A binder for this bacterial Fic family protein must cover a mostly helical surface where hydrophobic side chains lie among charged and polar ones, burying the former without stranding the latter. All structures and effects on binding described here are computed, not measured.

Target sequence: MKELKIFYFDLPHAIQVHDMIIEISGGMPGYDADKVRMLESTLAHIQNDLYYPTFLDKIAHLLYSINKSHAFFDGNKRSSLALSAYLLQINGYDYCITDFILRMENIVVWVADNKIEKDLLKDIIEDIIMEQERESVQLALIHALSLKCDT

Starting binder, a 63-residue minibinder: MTFEEFLKELPPEQGERLREFLERYFSPEEIEELFQEAAERGGEKFIILYMIIKAAGRYLFRR

Folding the sequences together gives this model.
């Protein structure tokens, strides 16, 4: 799959989306000024096709970065999910938004807990976008969560 | 349940802020359709997140 044009959002809009999430669902509002500049840098950096050649590379890095950066005082897991889903929405992946939110709800917790690394995260997102369930990815997830597959 | 009934289960101020945000970008009929799709699939937190994302998608591309 090649991408002819990828659409992006900027930091002010990311903060607006985050703020609505916090107002509705709770948590401490606001952000760390230095860390939010890192988010702004991430939003710019994913636009560089030399480092992030595919949409998958871009969205996985975005989710991972928001999840790990602690730029917001609260809701970083929720915002990593929401802003990644928003990137899908504006790039014509509307068909999988519901499945993405539902399947990624626990994944973002496990990324924050260092149980899922970025390569596995990318594979999981790929399966959602391609509407597939590769056994190798499911097995890798089981292993990451249990250190051993019991099944 | 309807979207209006769902809003009554939220704190009034938060429900009104959600309604005002969504109504900038969707008709009442569109809001109800999005809500019904979301409510069939998940609970309160999913519904709120889904609807915010849909509204935000329209917001970014308005100039």

The binder's fourth helix lies across the target, with Leu49, Ile52 and Ile53 against a patch formed by target Met20, Ile21, Leu81, Ala82, Ala85 and Ile101. Its second helix meets target Met20, Glu23 and Ile24. Each variant is compared with the parent, the best design at that point.

I53V/L60R is predicted to bind more tightly and becomes the parent. Binder Val53 keeps target Ala82 and Ala85, gives up Ile101 and adds a backbone hydrogen bond to Gln89. Arg60 retains target Ile90 but leaves His13 and Tyr86. A smaller side chain may seat the helix better, though neither substitution is tested alone.

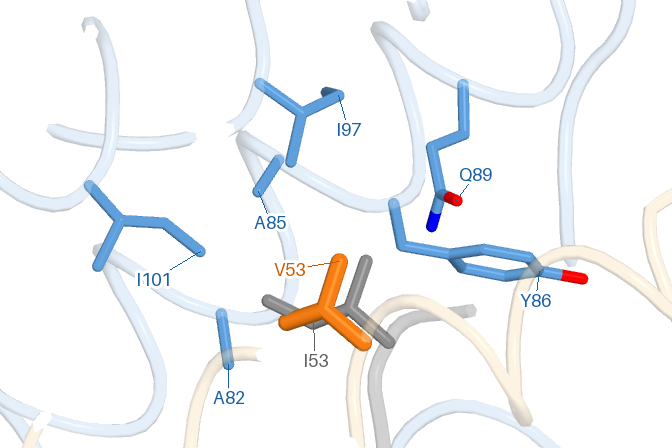
I53V near target Ala82, Ala85 and Gln89, with the old side chain gray, the new one orange and target residues blue. Only one of the repeated predictions is pictured each time, with dashes for its possible hydrogen bonds; the text goes by what most predictions agree on, which may be fewer bonds.

F46T/V53F is predicted to bind far worse, and no reliable complex emerges. Threonine removes the ring that covered target Thr98, Ile101 and Leu102, while phenylalanine adds bulk opposite Ala82 and Ala85. Lost burial or crowding could be responsible.

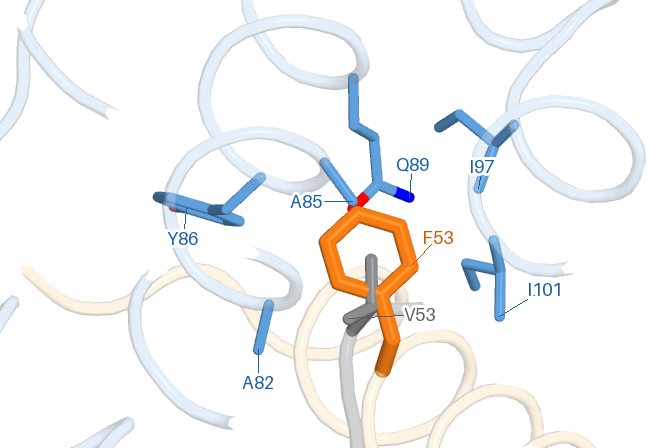
V53F beside target Ala82, Ala85 and Tyr86.

R24Q leaves predicted binding essentially unchanged, and the parent stays. Neither arginine nor glutamine at this binder position makes a lasting contact with the target.

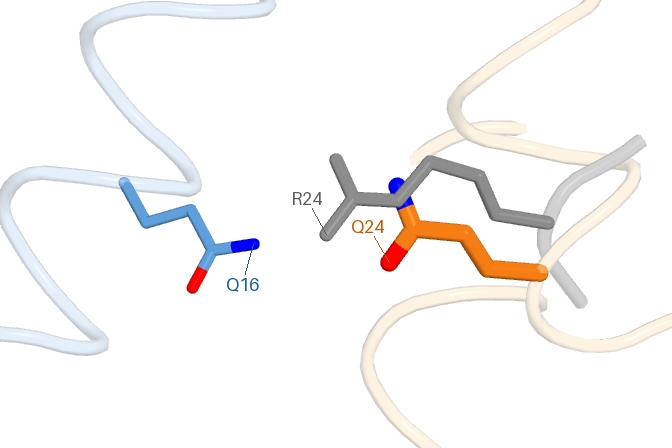
R24Q with target Gln16.

For R17K/A56P, the predicted effect is strongly negative. Binder Lys17 meets target Glu23 as arginine did, but Pro56 loses Tyr86, and binder residues 41, 53 and 60 also lose interactions. Proline lacks the amide hydrogen a helix needs, making distortion a plausible cause.

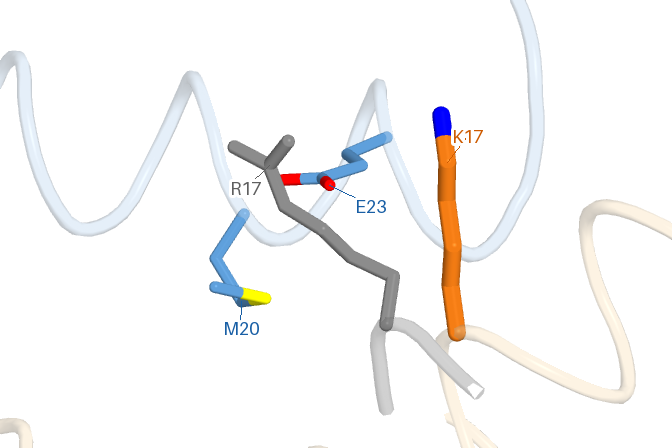
R17K beside target Met20 and Glu23.

I48V/I52E/R60K/F61M is predicted to impair binding severely. Binder Ile52 covered target Met20, Ile21 and Ile24; glutamate keeps only Ile24 and brings charge to a hydrophobic patch, probably at a cost. Residue 48 remains marginal, Lys60 trades target Ile90 for His13 and Tyr86, and Met61 loses target Phe7.

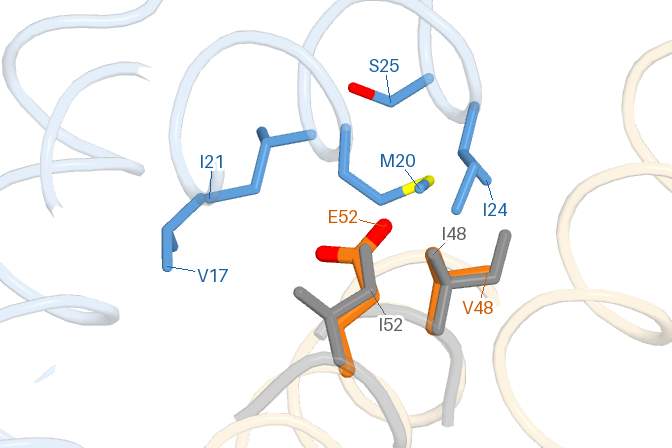
I52E and I48V near target Met20, Ile21 and Ile24.

R17N/L18I/K54F/F61H is predicted to bind much more weakly, with no dependable placement of the binder. In the parent, residues 17, 18 and 61 touch target Glu23, Ile24 and Phe7, respectively, and Lys54 grazes Gln89 and Asp94. Phenylalanine seems ill suited to those polar neighbors, but the cause is unresolved.

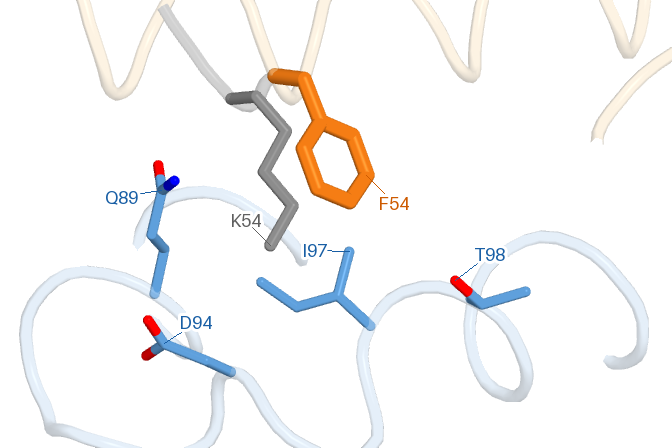
K54F near target Gln89 and Asp94.

L18E alone is predicted to bind far worse. Glutamate still touches target Ile24, and binder Arg17 even gains a hydrogen bond to that residue's backbone. The likely penalty is a carboxylate, which favors water, replacing leucine against a hydrocarbon side chain.

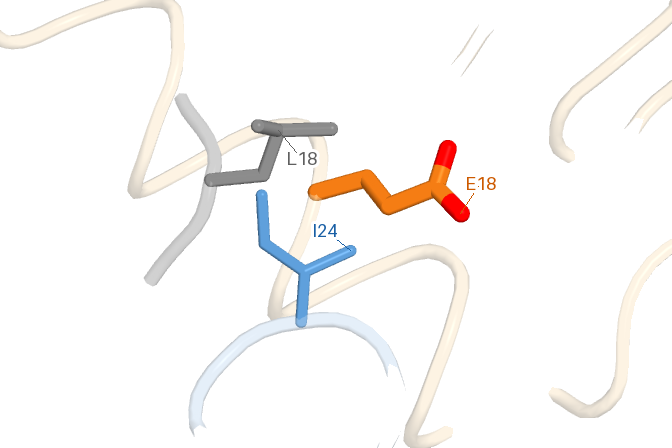
L18E beside target Ile24.

The predicted effect of V53S/A56S/R60E/R62Y is sharply negative, and the binder docks differently. Ser53 leaves the target's alanine pair to skim Ile21, Ile24 and Ser25, while Ser56 swaps target Tyr86 for a hydrogen bond to Glu105. Glu60 and Tyr62 find no stable partners. Added polarity may undermine the original fit.

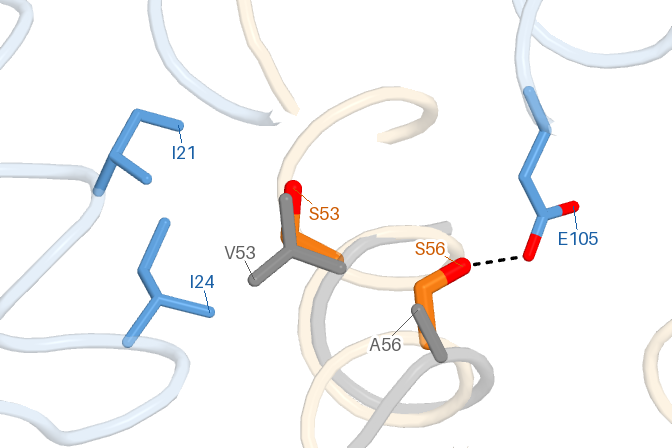
V53S and A56S near target Ile21, Ile24 and Glu105, with the parent laid onto the new pose.

R24S/I52W is predicted to weaken binding greatly and yields no trustworthy arrangement. Binder Arg24 has no regular partner in the parent, so suspicion falls on tryptophan, which may be too large for isoleucine's place against target Met20, Ile21 and Ile24.

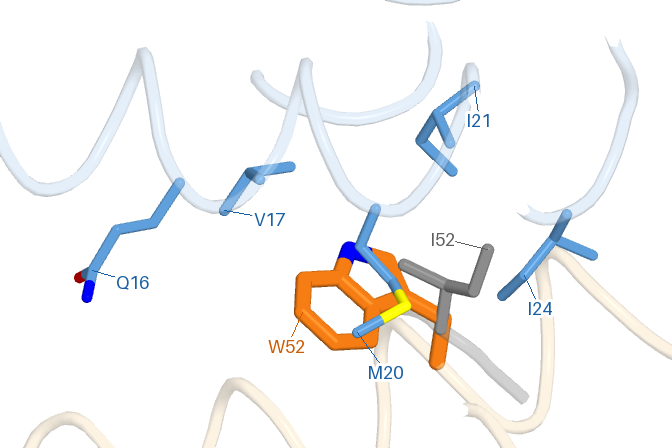
I52W among target Met20, Ile21 and Ile24.

F21K/Y25F/R41S/V53T is predicted to bind worse. Binder Lys21 keeps target Met20 and adds Ile24 and a salt bridge to Glu23, but Ser41 forfeits the bridge to Asp99 and most contact with Thr98 and Leu102. Thr53 exchanges target Ala82 for Ile101, and Phe25 loses a faint touch on Gln16. The new ion pair apparently cannot offset the other changes.

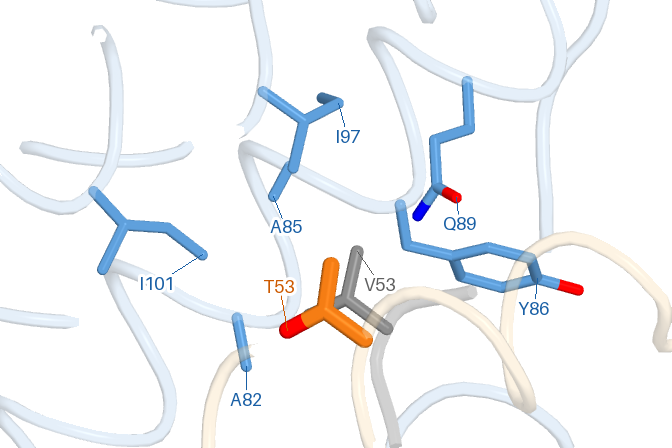
V53T near target Ala82, Ala85 and Ile101.

With L18Y/Y50M/V53Y/A56D, predicted binding is far weaker and the complex cannot be placed with confidence. The replaced residues met target Ile24, Ile101, the alanine pair and Tyr86, respectively. Tyrosine may overfill position 53, and aspartate puts charge beside an aromatic ring.

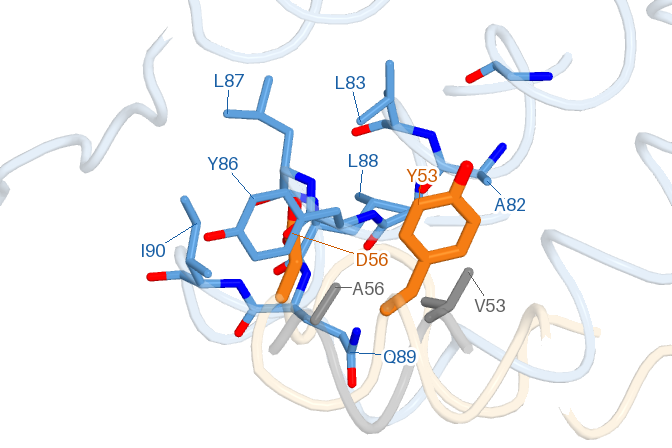
V53Y and A56D near target Ala82, Ala85 and Tyr86, with the variant laid onto the parent's pose.

Y59W is predicted to improve binding and is carried forward. Tyrosine touched target His13, whereas the broader indole also reaches Gln16, Val17 and Tyr86, probably burying more surface. Binder Arg17 also gains a salt bridge to target Glu23, and Lys54 a hydrogen bond to Gln89.

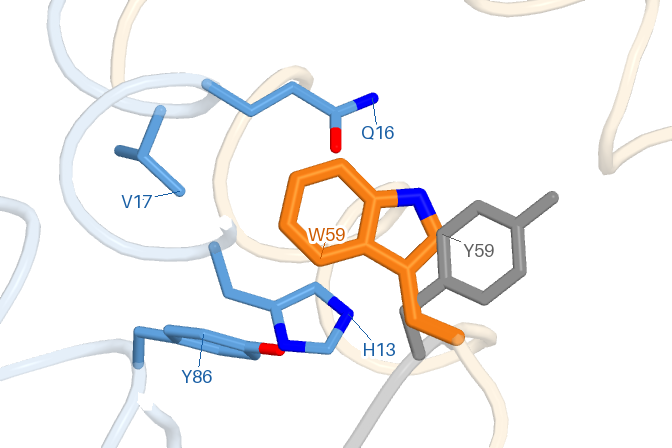
Y59W beside target His13, Gln16, Val17 and Tyr86.

F46V is predicted to bind more weakly. Valine keeps target Leu102 and picks up Glu105 but loses Thr98 and Ile101, and binder Lys54 drops its hydrogen bond to Gln89. In this setting, the ring seems to provide useful cover.

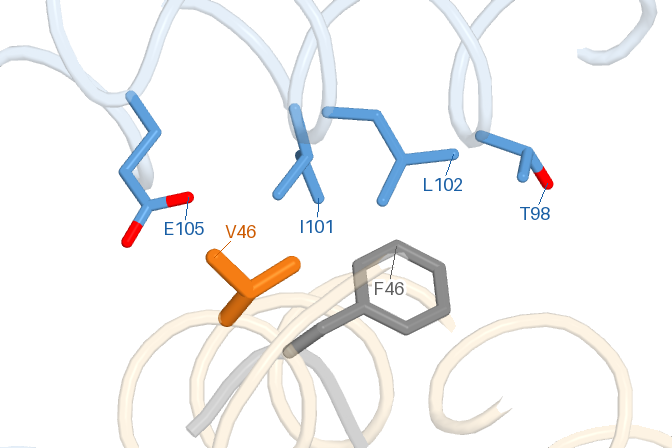
F46V near target Thr98, Ile101, Leu102 and Glu105.

F46V/G57Y/W59E/F61L is predicted to bind far more tightly and becomes the parent. Binder Tyr57 rests against target Gln89 and Ile90, which glycine only skirted. Glu59 replaces the indole's broad contact with a hydrogen bond to target Gln16, Leu61 releases Ile90, and Val46 now touches Ile101 and Leu102. Binder Arg17 trades its salt bridge for hydrogen bonds to the backbone of target Glu23 and Ile24. Filling the space at position 57 is an attractive explanation, but it is not isolated, and F46V, unfavorable alone, may be tolerated or helpful here.

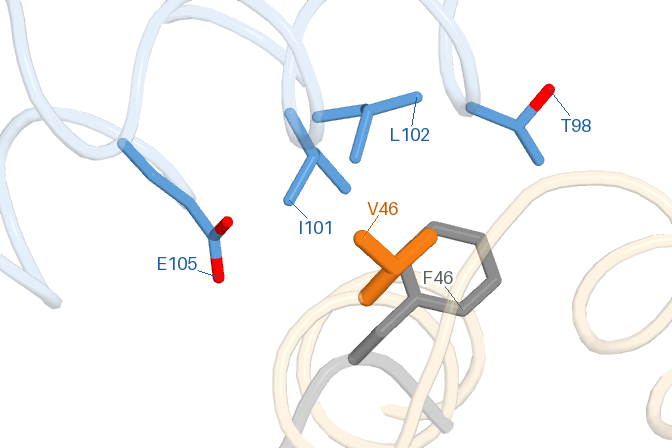
F46V with target Thr98, Ile101, Leu102 and Glu105.

The predicted effect of F21L/R60F is negative. Binder Leu21 preserves contact with target Met20 and Ile24. Phe60 keeps target Ile90 and adds Tyr86, but cannot make arginine's hydrogen bond to the Tyr8 backbone. That loss may matter, as may binder Leu49 parting from target Ile21.

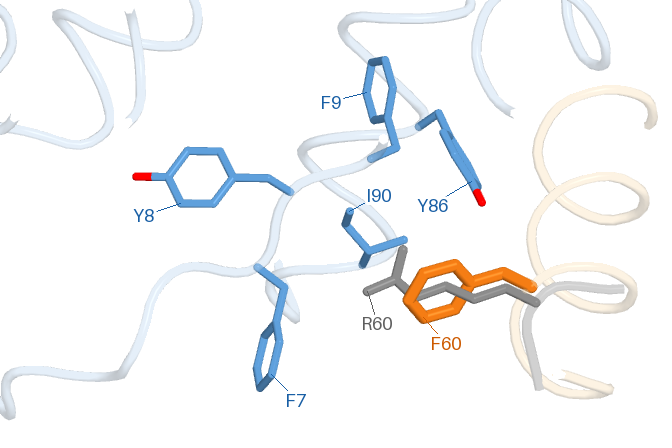
R60F near target Tyr8, Tyr86 and Ile90.

R17H/F21E/K45Y/Y57V is predicted to bind much worse, and the binder shifts. His17 abandons the target's Glu23 and Ile24 backbone for Leu102, and Tyr45 leaves Glu105 to brush Gln89. Glu21 and Val57 make no persistent contacts, so losing these aromatic anchors plausibly contributes.

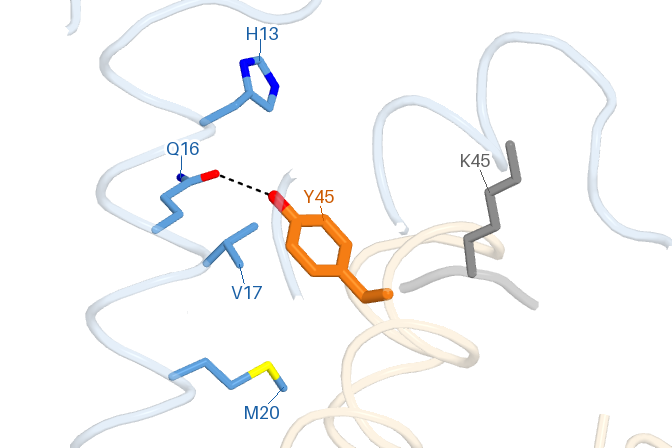
K45Y with target His13, Gln16, Val17 and Met20, the parent laid onto the new pose.

F21L/V53S is predicted to impair binding greatly. Leu21 again keeps its partners, while Ser53 retains target Ala85 and gains a backbone hydrogen bond to Gln89 but loses Ala82 and Tyr86. Binder Arg17 loses its hydrogen bonds to the target backbone. The larger drop than with F21L/R60F suggests serine is too small and polar here.

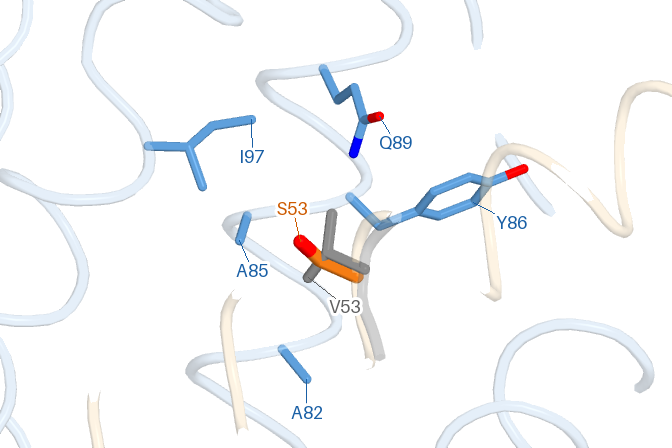
V53S near target Ala82, Ala85, Tyr86 and Gln89.

Y25F/Y50W is predicted to bind worse. Binder Phe25 settles against target Met20, Trp50 meets Ile97 and Thr98 as tyrosine did, and Lys54 loses its packing against Gln89. These modest changes do not clearly explain the decline.

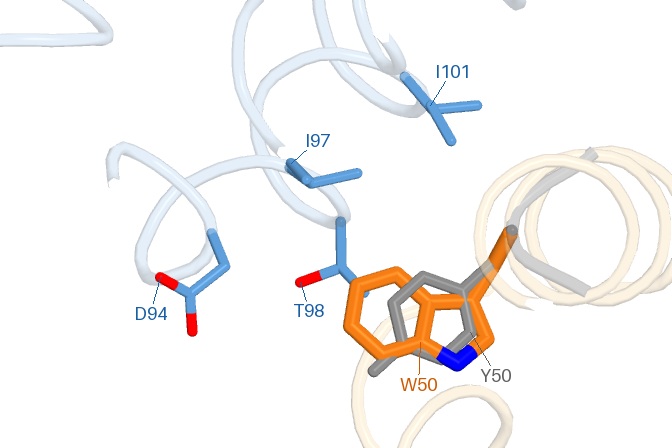
Y50W beside target Ile97 and Thr98.

For L18K/Y25W/L49D/K54N, the predicted effect is heavily negative. Binder Asp49 forms a salt bridge with target Arg78 and keeps Ile101, but surrenders Ile21 and Leu81. Asn54 loses the hydrogen bond to target Gln89, Lys18 sets a charge near Ile24, and Trp25 contacts Met20. The ion pair probably cannot repay the lost hydrophobic burial.

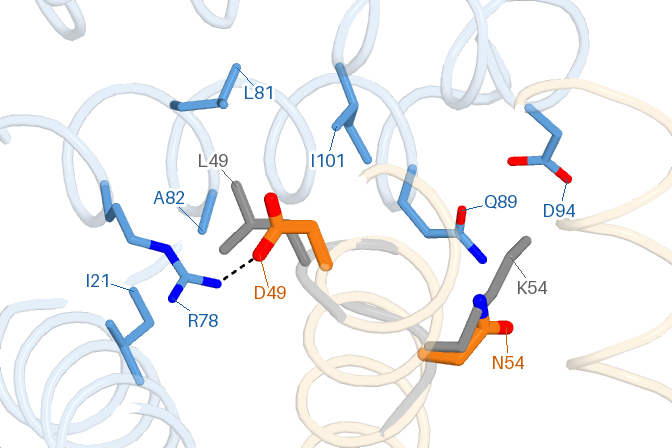
L49D and K54N near target Ile21, Arg78, Leu81 and Gln89.

The best design overall is the F46V/G57Y/W59E/F61L variant, which differs from the start by F46V/I53V/G57Y/Y59E/L60R/F61L. It is predicted to bind far better than the starting binder, with a confidently modelled interface.

Final binder: MTFEEFLKELPPEQGERLREFLERYFSPEEIEELFQEAAERGGEKVIILYMIVKAAYRERLRR

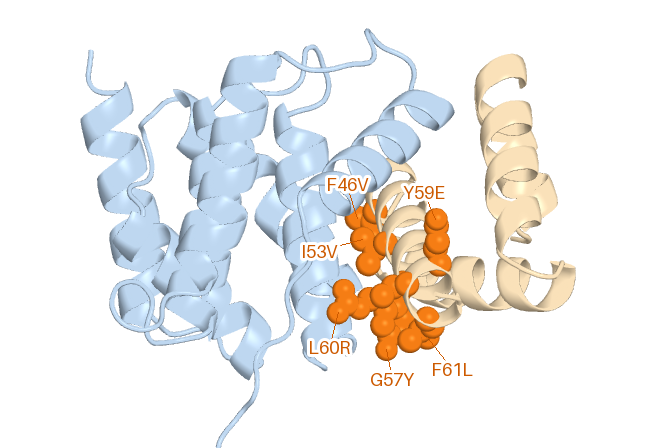
The final complex, with the target pale blue, the binder pale orange and side chains that differ from the start as orange spheres.

The predictions favor a fitted hydrophobic center, although most evidence comes from combined substitutions. Binder Leu49 and Ile52 cover the patch around target Ile21, while compact Val53 and Ala56 face the Ala82 to Tyr86 stretch. Leu18 and Phe21 cover target Ile24 and Met20, Val46 and Tyr50 meet the Ile97 to Leu102 stretch, and Tyr57 lies against Gln89 and Ile90.

Around this center, the favored design uses long polar side chains: binder Arg17 and Arg60 bond to target backbone, Lys54 to Gln89 and Glu59 to Gln16, although tryptophan also suits position 59. The predictions argue against charge at binder positions 18, 49 and 52, large rings at 52 or 53, serine at 53, proline at 56, and trading hydrophobic cover for a salt bridge.